Side-chain replacements in a minibinder against MutT4

Target, from the bacterial putative mutator protein MutT4: MDADASLPVKGPGAPRRDHSAGGLVVRDSEVLLISTLGGRRWQLPKGHLEPGETPEQAAVREVREETGVTGRILAPLPAIEYRYRERGRLLVDKRVDFFLLAYEEGNELDFDPREVYRAAWFPWDEALSRITFENERRVVRAARKLLDRLAAGEPAGEER

Starting binder, 74 residues: MEEEYEEELRELVDELVDLVREFLEEARRKGGASPEDIAAFRKLIENAMQHHGFGFDEMPEVMAKVAERLRAEQ

Structure prediction before any mutation:
Amino acid sequence: MDADASLPVKGPGAPRRDHSAGGLVVRDSEVLLISTLGGRRWQLPKGHLEPGETPEQAAVREVREETGVTGRILAPLPAIEYRYRERGRLLVDKRVDFFLLAYEEGNELDFDPREVYRAAWFPWDEALSRITFENERRVVRAARKLLDRLAAGEPAGEER
Amino acid sequence: MEEEYEEELRELVDELVDLVREFLEEARRKGGASPEDIAAFRKLIENAMQHHGFGFDEMPEVMAKVAERLRAEQ
């Protein structure tokens, strides 16, 4: 499927689509974050889908490119969606698909300094306090609940 | 790094000034803003903040700069 052919939409009232995917990598009760703007902004790794990629493929690739870490998909996480206006008054629908990843290999010291200031592992509570965006904190909380339920033998998706 | 932040902040403030102007002009033309209009406006501001990489704790500083710019443009 050619995602490029479906992204640019024309005309008033038909917003452009902006589609990214990212991941929350878990290792030994820690999660992987990236920092930009000289450490002022902490966030989950994510980036745009390439033509022909699934969101799963893009998430794994973007995490690897930005952080040097490779992870394996465990489960989808809640997506982030919002609409914004570019200069020139075009509406853009932004979607970020997130996935829970199990750490497999790699070293976060191999992060890409052209794209991020730092990549680092944090315990869950510290990660939640560092993340800049509330909707990404929601994604991290959802991941934590999912892992806690799986560790307790509960089915995925059960709410407390 | 500080240069990236300042550039992104300028872009955000420029966008928000435009949004505020458009909202106020539309409200004036319509004789006010409905609750739906206000909610949509608030959402656009929140989305612009996130799109440019700014968190909620930065809102007061950002909006102060927007207000300063709006006064200077009168």

The site spans strands and loops of the target and reaches a helix at Asn135. Near the binder's N terminus, Met1 rests against target Gly38 and Tyr117, Glu4 against target Leu37, and Tyr5 against target Arg40. Farther along helix 1, binder Glu22 forms salt bridges with target Arg85 and Arg89. In helix 2, binder Asn47, Gln50 and His51 cover the target strand from Tyr82 to Tyr84, and Gln50 also reaches target Phe133 and Asn135.

Nothing here is measured in the laboratory: all structures and effects on binding are computed. Each round modifies the baseline, meaning the best design so far, and is compared with it. Replacements are always in the binder.

Round 1. Glu2Asn+Gly53Glu changes two loop residues. Glu2 has no stable contact, while Gly53 grazes target Arg41 and Phe133. Summary for this pair: a neutral change in predicted binding, so the baseline stays. Asn2 finds no partner. Glu53 hydrogen-bonds to target Thr36 and Gln43, makes a backbone hydrogen bond with Arg41 and forms a salt bridge with Lys46, while binder Phe54 settles against target Leu37. The cost of stripping water from polar groups may offset the new bonds.

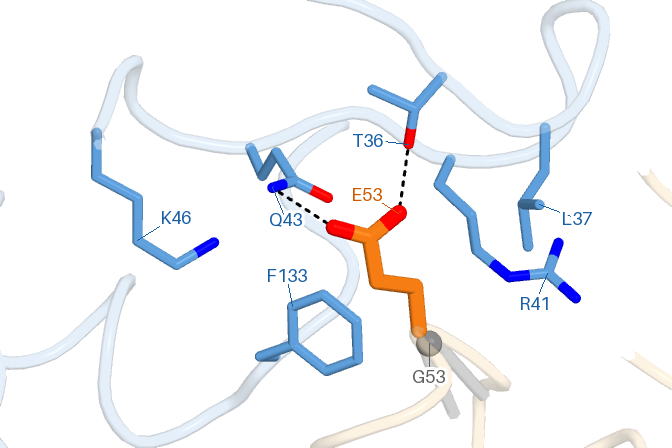
Gly53Glu near target Thr36, Gln43 and Lys46, with the old side chain gray, the new one orange and target residues blue. Throughout, dashed lines are the polar contacts of just the one model drawn; the discussion ignores those that don't recur across predictions.

Round 2. Glu4Gln+His51Ser+Gly53Tyr+Phe54Leu alters the contacts of Glu4 with target Leu37 and His51 with target Tyr84, plus two loop residues that brush target Phe133. Honestly, this mutant looks like a step backward in the model and is dropped. It cannot be placed reliably on the target. Serine may be too short to cover Tyr84, but any of the four replacements could be responsible.

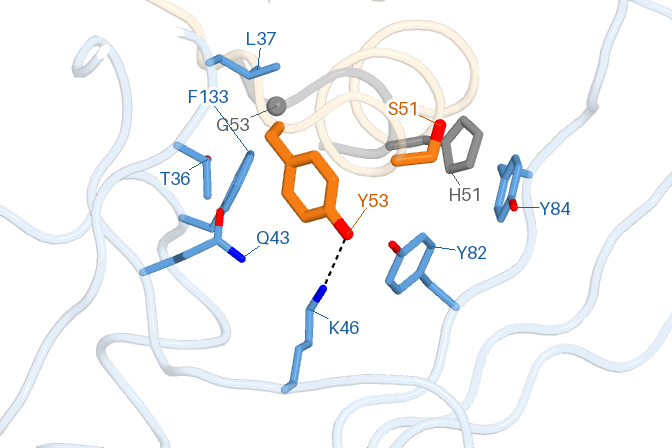
Gly53Tyr and His51Ser with target Gln43, Tyr82, Tyr84 and Phe133.

Round 3. Tyr5Trp+Phe54Asn replaces two aromatic residues, the first lying against target Arg40 and the second skimming target Phe133. This pair in the binder is expected to lower affinity for the target and is not kept. No trustworthy pose emerges, so contacts cannot show whether the larger ring or the lost ring matters more.

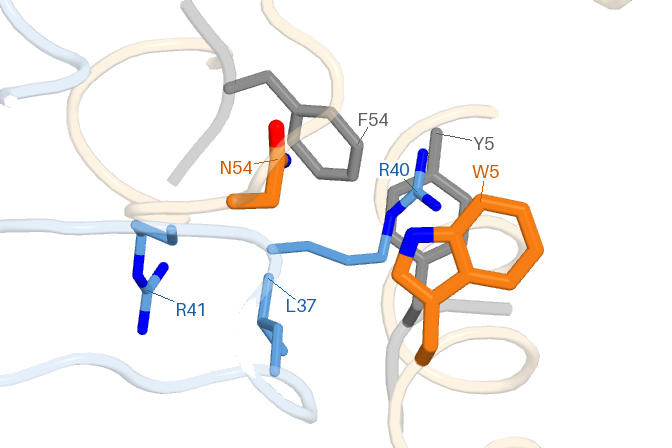
Tyr5Trp and Phe54Asn with target Leu37, Arg40 and Arg41.

Round 4. Next is Lys30Asn+Asn47Gly+Gly55Pro. Lys30 has no lasting contact, and Gly55 just reaches target Thr132. Asn47 lies against target Tyr82 and Arg83, hydrogen-bonding to the latter's backbone. Summary for this trio: a large predicted improvement, and a new baseline. The binder shifts, with Pro55 resting on target Arg41 and Thr132, while Gly47 and Asn30 make only glancing contacts. Binder Glu4 gains a hydrogen bond to the backbone of target Gly38, and binder Glu22 and Glu26 meet target Pro8 and Ser6, respectively. Removing the side chain at 47 may let helix 2 reseat, and proline may stiffen the loop, though neither effect is isolated.

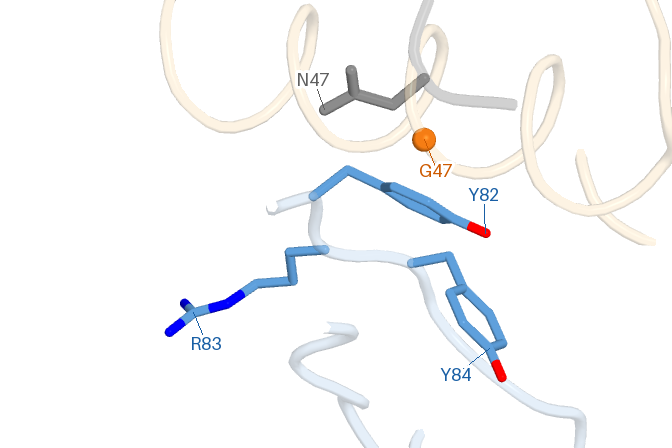
Asn47Gly beside target Tyr82, Arg83 and Tyr84.

Round 5. Glu26Arg+Asn30Lys changes helix 1 where Glu26 lies along target Ser6, Leu7 and Pro8, and Asn30 brushes target Ala3, Ala5 and Leu7. Honestly, this mutant looks like a wash in the prediction, and the baseline stands. Neither new residue holds a contact, and others disappear, including a salt bridge from binder Asp37 to target Lys10. These contacts may contribute little at this stage.

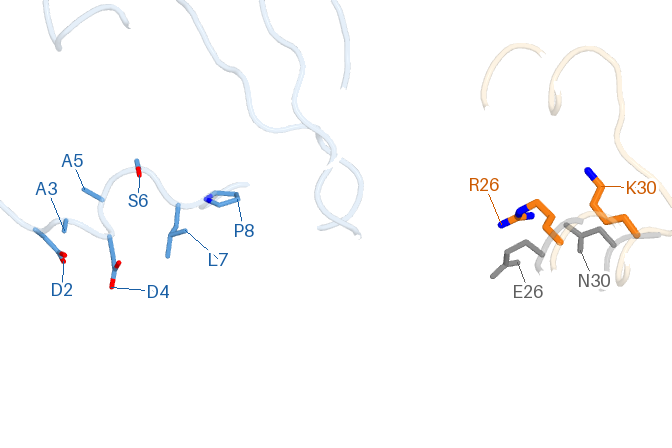
Glu26Arg and Asn30Lys along target Asp2 through Pro8.

Round 6. His51Gln+Gly53Glu replaces a histidine resting on target Tyr84 and a glycine that now makes a backbone hydrogen bond with target Arg41. This pair is expected to raise affinity for the target and joins the baseline. Both contacts survive. Gln51 adds a hydrogen bond to target Tyr82, and Glu53 bonds to target Thr36 and Gln43, whose hydroxyl and amide suit a carboxylate. Binder Met1 and Glu26 lose some packing. Since Glu53 was part of a neutral pair in round 1, the gain may depend on Gln51 or on the shifted pose.

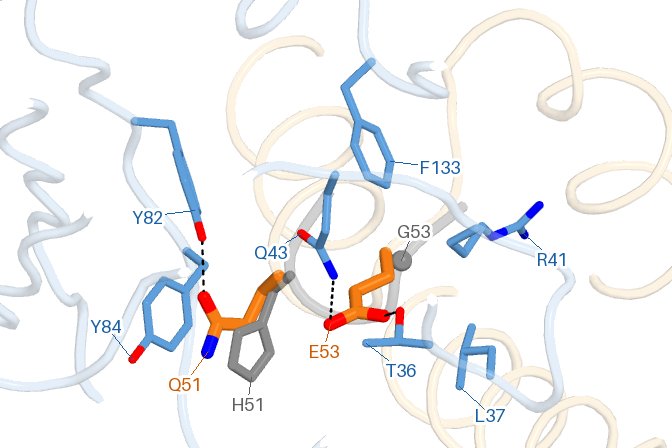
Gly53Glu and His51Gln with target Thr36, Arg41, Gln43, Tyr82 and Tyr84.

Round 7. Tyr5Met+Glu15Arg+Glu53Gly+Glu58Arg replaces the ring on target Arg40 and three acids. Glu15 grazes target Arg85, Glu53 bonds to target Thr36 and Gln43, and Glu58 in helix 3 pairs with target Arg41. Summary for this set: a large predicted setback, leaving the baseline unchanged. The pose is uncertain. Plausibly, losing the Glu53 side chain and bringing arginines toward target arginines both hurt.

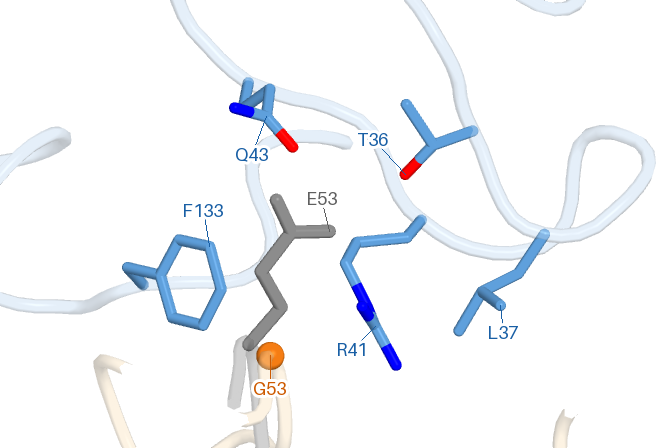
Glu53Gly with target Thr36, Arg41 and Gln43.

Round 8. Glu15Arg+Gln51Thr+Glu53Thr changes the acid near target Arg85, the glutamine bonded to target Tyr82 and the glutamate bonded to target Thr36 and Gln43. Honestly, this mutant looks like a long step backward in predicted binding and is discarded. The model gives no dependable placement. Threonine can hydrogen-bond, but its short, branched side chain may not reach the same partners.

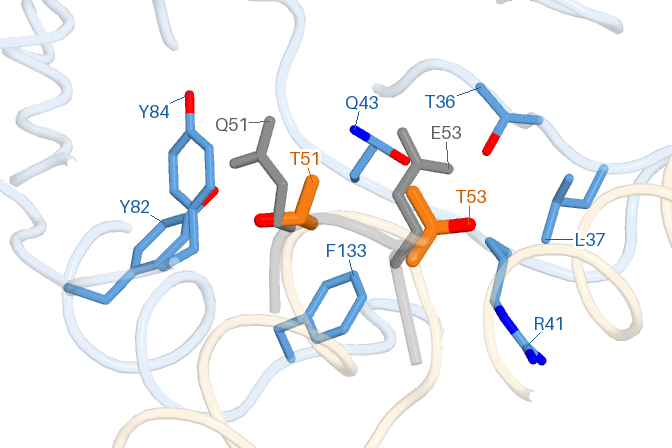
Glu53Thr and Gln51Thr with target Thr36, Gln43, Tyr82 and Tyr84.

Round 9. In Glu2Asn+Val17Ala+Phe56Ala+Lys65Ala, only Glu2 starts with a stable contact, a salt bridge to target Arg40 in this baseline. The combination is expected to raise affinity for the target and is carried forward. Asn2 nestles against target Gly38 and hydrogen-bonds to the backbone there and at Leu37. The alanines have no steady partners, yet binder Glu26 regains target Ser6, and binder Ala40 and Leu44 meet target Val9. A short amide seems to suit the target loop in this pose, although the alanines may also adjust how the helices sit.

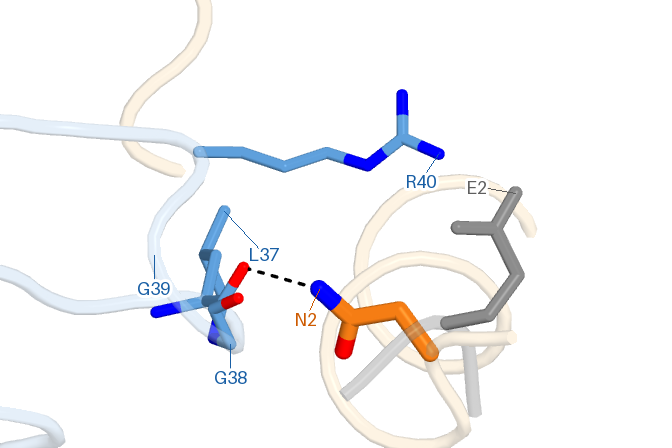
Glu2Asn beside target Leu37, Gly38, Gly39 and Arg40.

Round 10. Tyr5Ile+Glu26Leu+Glu53Gly replaces the ring on target Arg40 and two glutamates, the first hydrogen-bonded to target Ser6 and the second to target Thr36 and Gln43. Summary for these replacements: a large computed setback, so none is kept. Ile5 contacts target Leu37 and Arg40, but Leu26 disengages and Gly53 only skims the surface. Binder Asn2, Leu19 and Pro55 also lose contacts. Missing hydrogen bonds at separate parts of the site probably loosen the whole interface.

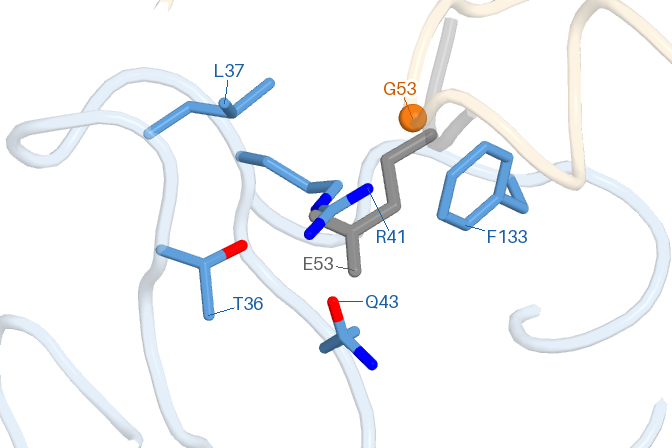
Glu53Gly with target Thr36, Leu37, Arg41, Gln43 and Phe133.

Round 11. Glu22Ala+Phe41Trp changes the acid paired with target Arg85 and Arg89, and a helix 2 ring that grazes target Val9. Honestly, this mutant looks like a step backward in modelled affinity, and the baseline holds. Ala22 scarcely reaches target Arg85, and Trp41 has no lasting contact. The lost salt bridges are the likeliest cause, though tryptophan could also disturb the binder's own packing.

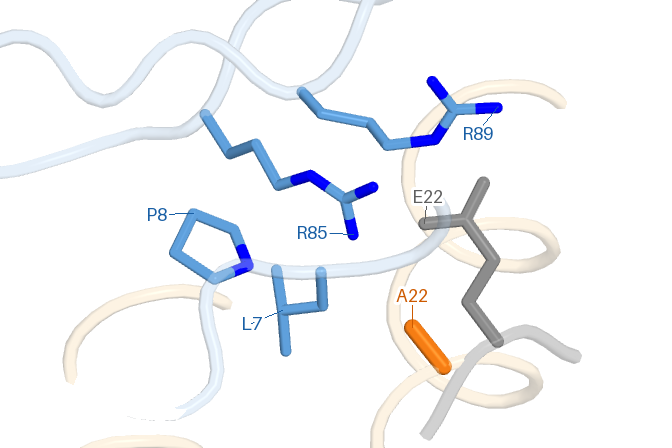
Glu22Ala with target Pro8, Arg85 and Arg89.

Round 12. Tyr5Glu+Glu22Val+Phe54Val replaces the ring on target Arg40, the acid between target Arg85 and Arg89, and a loop residue lightly touching target Leu37, Arg41 and Phe133. This trio is expected to lower affinity sharply and is set aside. Glu5 forms a salt bridge with target Arg40, as does binder Glu53 with target Lys46. However, Val22 trades its arginine partners for target Pro8, and binder Asn2, Glu4 and Glu8 lose contacts with target Leu37. The new charge pairs apparently cannot make up the difference.

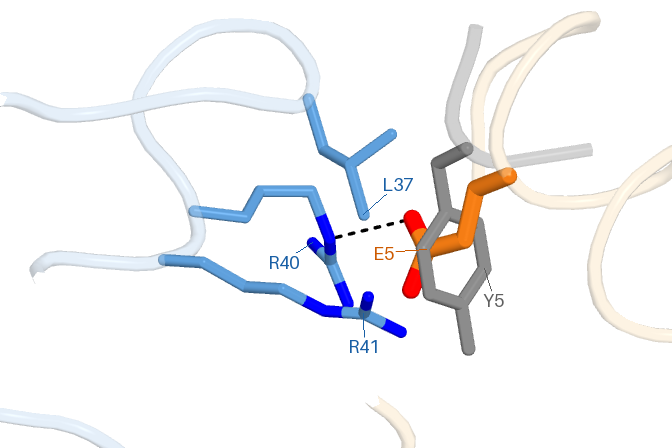
Tyr5Glu with target Leu37, Arg40 and Arg41.

Round 13. Next is Leu19Lys+Leu44Phe+Gln51Arg+Glu53Asp. Leu19 rests on target Pro8 and Arg85, and Leu44 sits among target Val9, Arg83, Tyr84 and Leu91. Gln51 and Glu53 supply hydrogen bonds to target Tyr82, Thr36 and Gln43. Summary for this set: a large predicted setback, and no change of baseline. Without a reliable pose, charge repulsion at 19, crowding at 44 or 51, and aspartate's shorter reach all remain guesses.

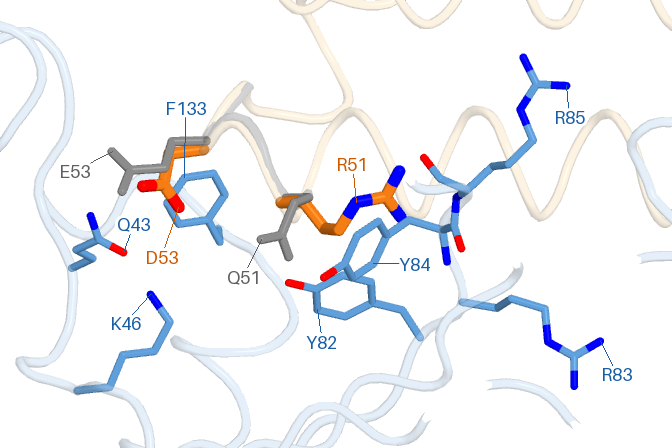
Glu53Asp and Gln51Arg, overlaid on the baseline pose, with target Gln43, Lys46, Tyr82 and Tyr84.

Round 14. Asn30Val+Phe54Asp changes two lightly engaged residues, Asn30 near target Leu7 and Phe54 near target Leu37, Arg41 and Phe133. Honestly, this mutant looks like a major step backward in the prediction and is dropped. Both new residues still make only faint contact. Binder Pro55 loses target Phe133, while binder Glu53 and Glu58 gain salt bridges to target Lys46 and Arg40, respectively. The contacts do not explain so large a decline. Phe54 may support the shape of its own loop.

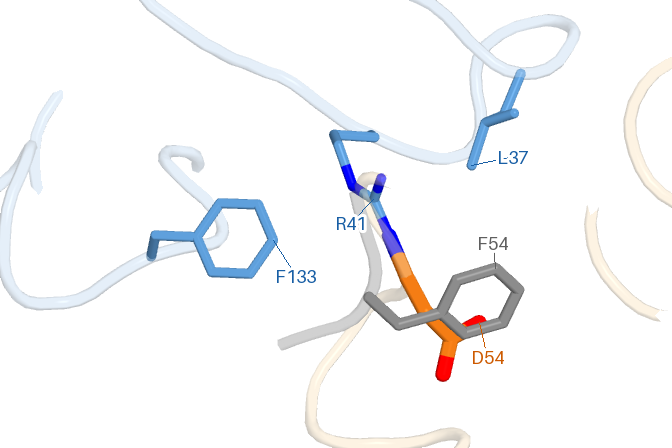
Phe54Asp with target Leu37, Arg41 and Phe133.

Round 15. Leu19Glu+Phe23Trp+Asn30Met+Gln50Asn changes two residues that cover target Pro8, along with Asn30 near target Leu7 and Gln50, which lies on target Tyr82 and bonds to Asn135. Together they are expected to lower affinity greatly, so the baseline remains. The binder shifts, and Glu19 pairs with target Arg85 while binder Glu22 loses that bridge. Trp23 and Met30 hold no contact, and Asn50 keeps its packing but lacks the hydrogen bond. Reduced nonpolar contact and a shorter amide may both contribute.

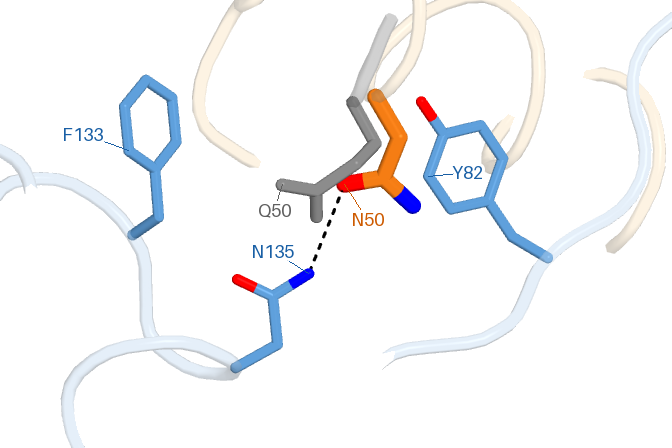
Gln50Asn with target Tyr82, Phe133 and Asn135.

Round 16. Glu8Gln+Leu19Met alters helix 1 where Glu8 meets target Leu37 and Leu19 meets target Pro8 and Arg85. Summary for this pair: a predicted setback, not carried forward. Gln8 preserves its contact, but Met19 only grazes target Arg85, and binder Asn2, Glu26 and Ala40 lose interactions. Branched leucine may fill this spot better than flexible methionine, although the lost charge at 8 could also matter.

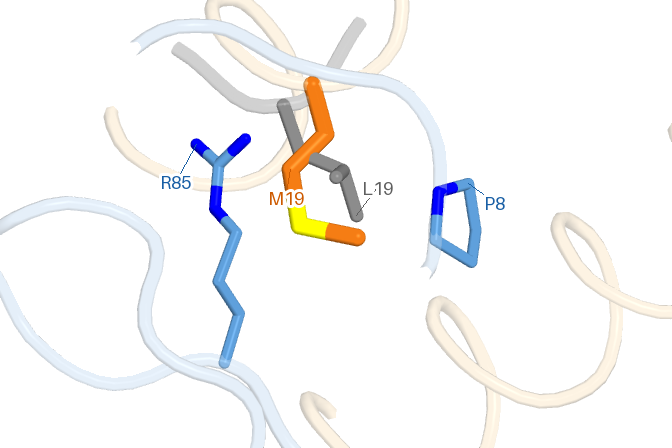
Leu19Met with target Pro8 and Arg85.

The best design is the round 9 baseline, predicted to bind far better than the start. It carries Glu2Asn+Val17Ala+Lys30Asn+Asn47Gly+His51Gln+Gly53Glu+Gly55Pro+Phe56Ala+Lys65Ala.

Final binder: MNEEYEEELRELVDELADLVREFLEEARRNGGASPEDIAAFRKLIEGAMQQHEFPADEMPEVMAAVAERLRAEQ

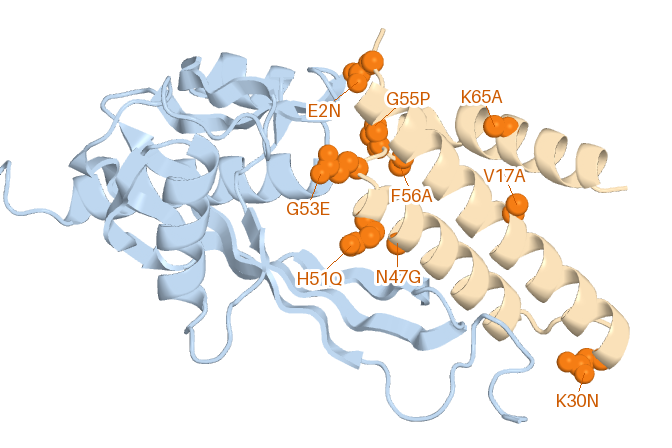
The final complex, with the target pale blue, the binder pale orange and side chains that differ from the start as orange spheres.

For MutT4, the predictions favor long polar side chains in and just after binder helix 2: Gln50 for target Asn135, Gln51 for target Tyr82, and Glu53 for target Thr36 and Gln43. They also favor acids at binder 22 and 58, the first facing target Arg85 and Arg89 and the second target Arg41. Nonpolar contact comes from binder Leu19 and Phe23 on target Pro8, and binder Ala40 and Leu44 on target Val9. The favored pose also has Gly47 beside the target strand, Pro55 against target Thr132 and Phe133, Tyr5 on target Arg40, and Asn2 bonded to the backbone of target Leu37 and Gly38.

The predictions argue against shortening the hydrogen-bonding side chains, placing positive charge opposite the target's arginines, or replacing binder Leu19 or even the lightly engaged Phe54. Extra salt bridges do not by themselves signal better predicted binding. Because every round combines replacements, these preferences are best supported as combinations.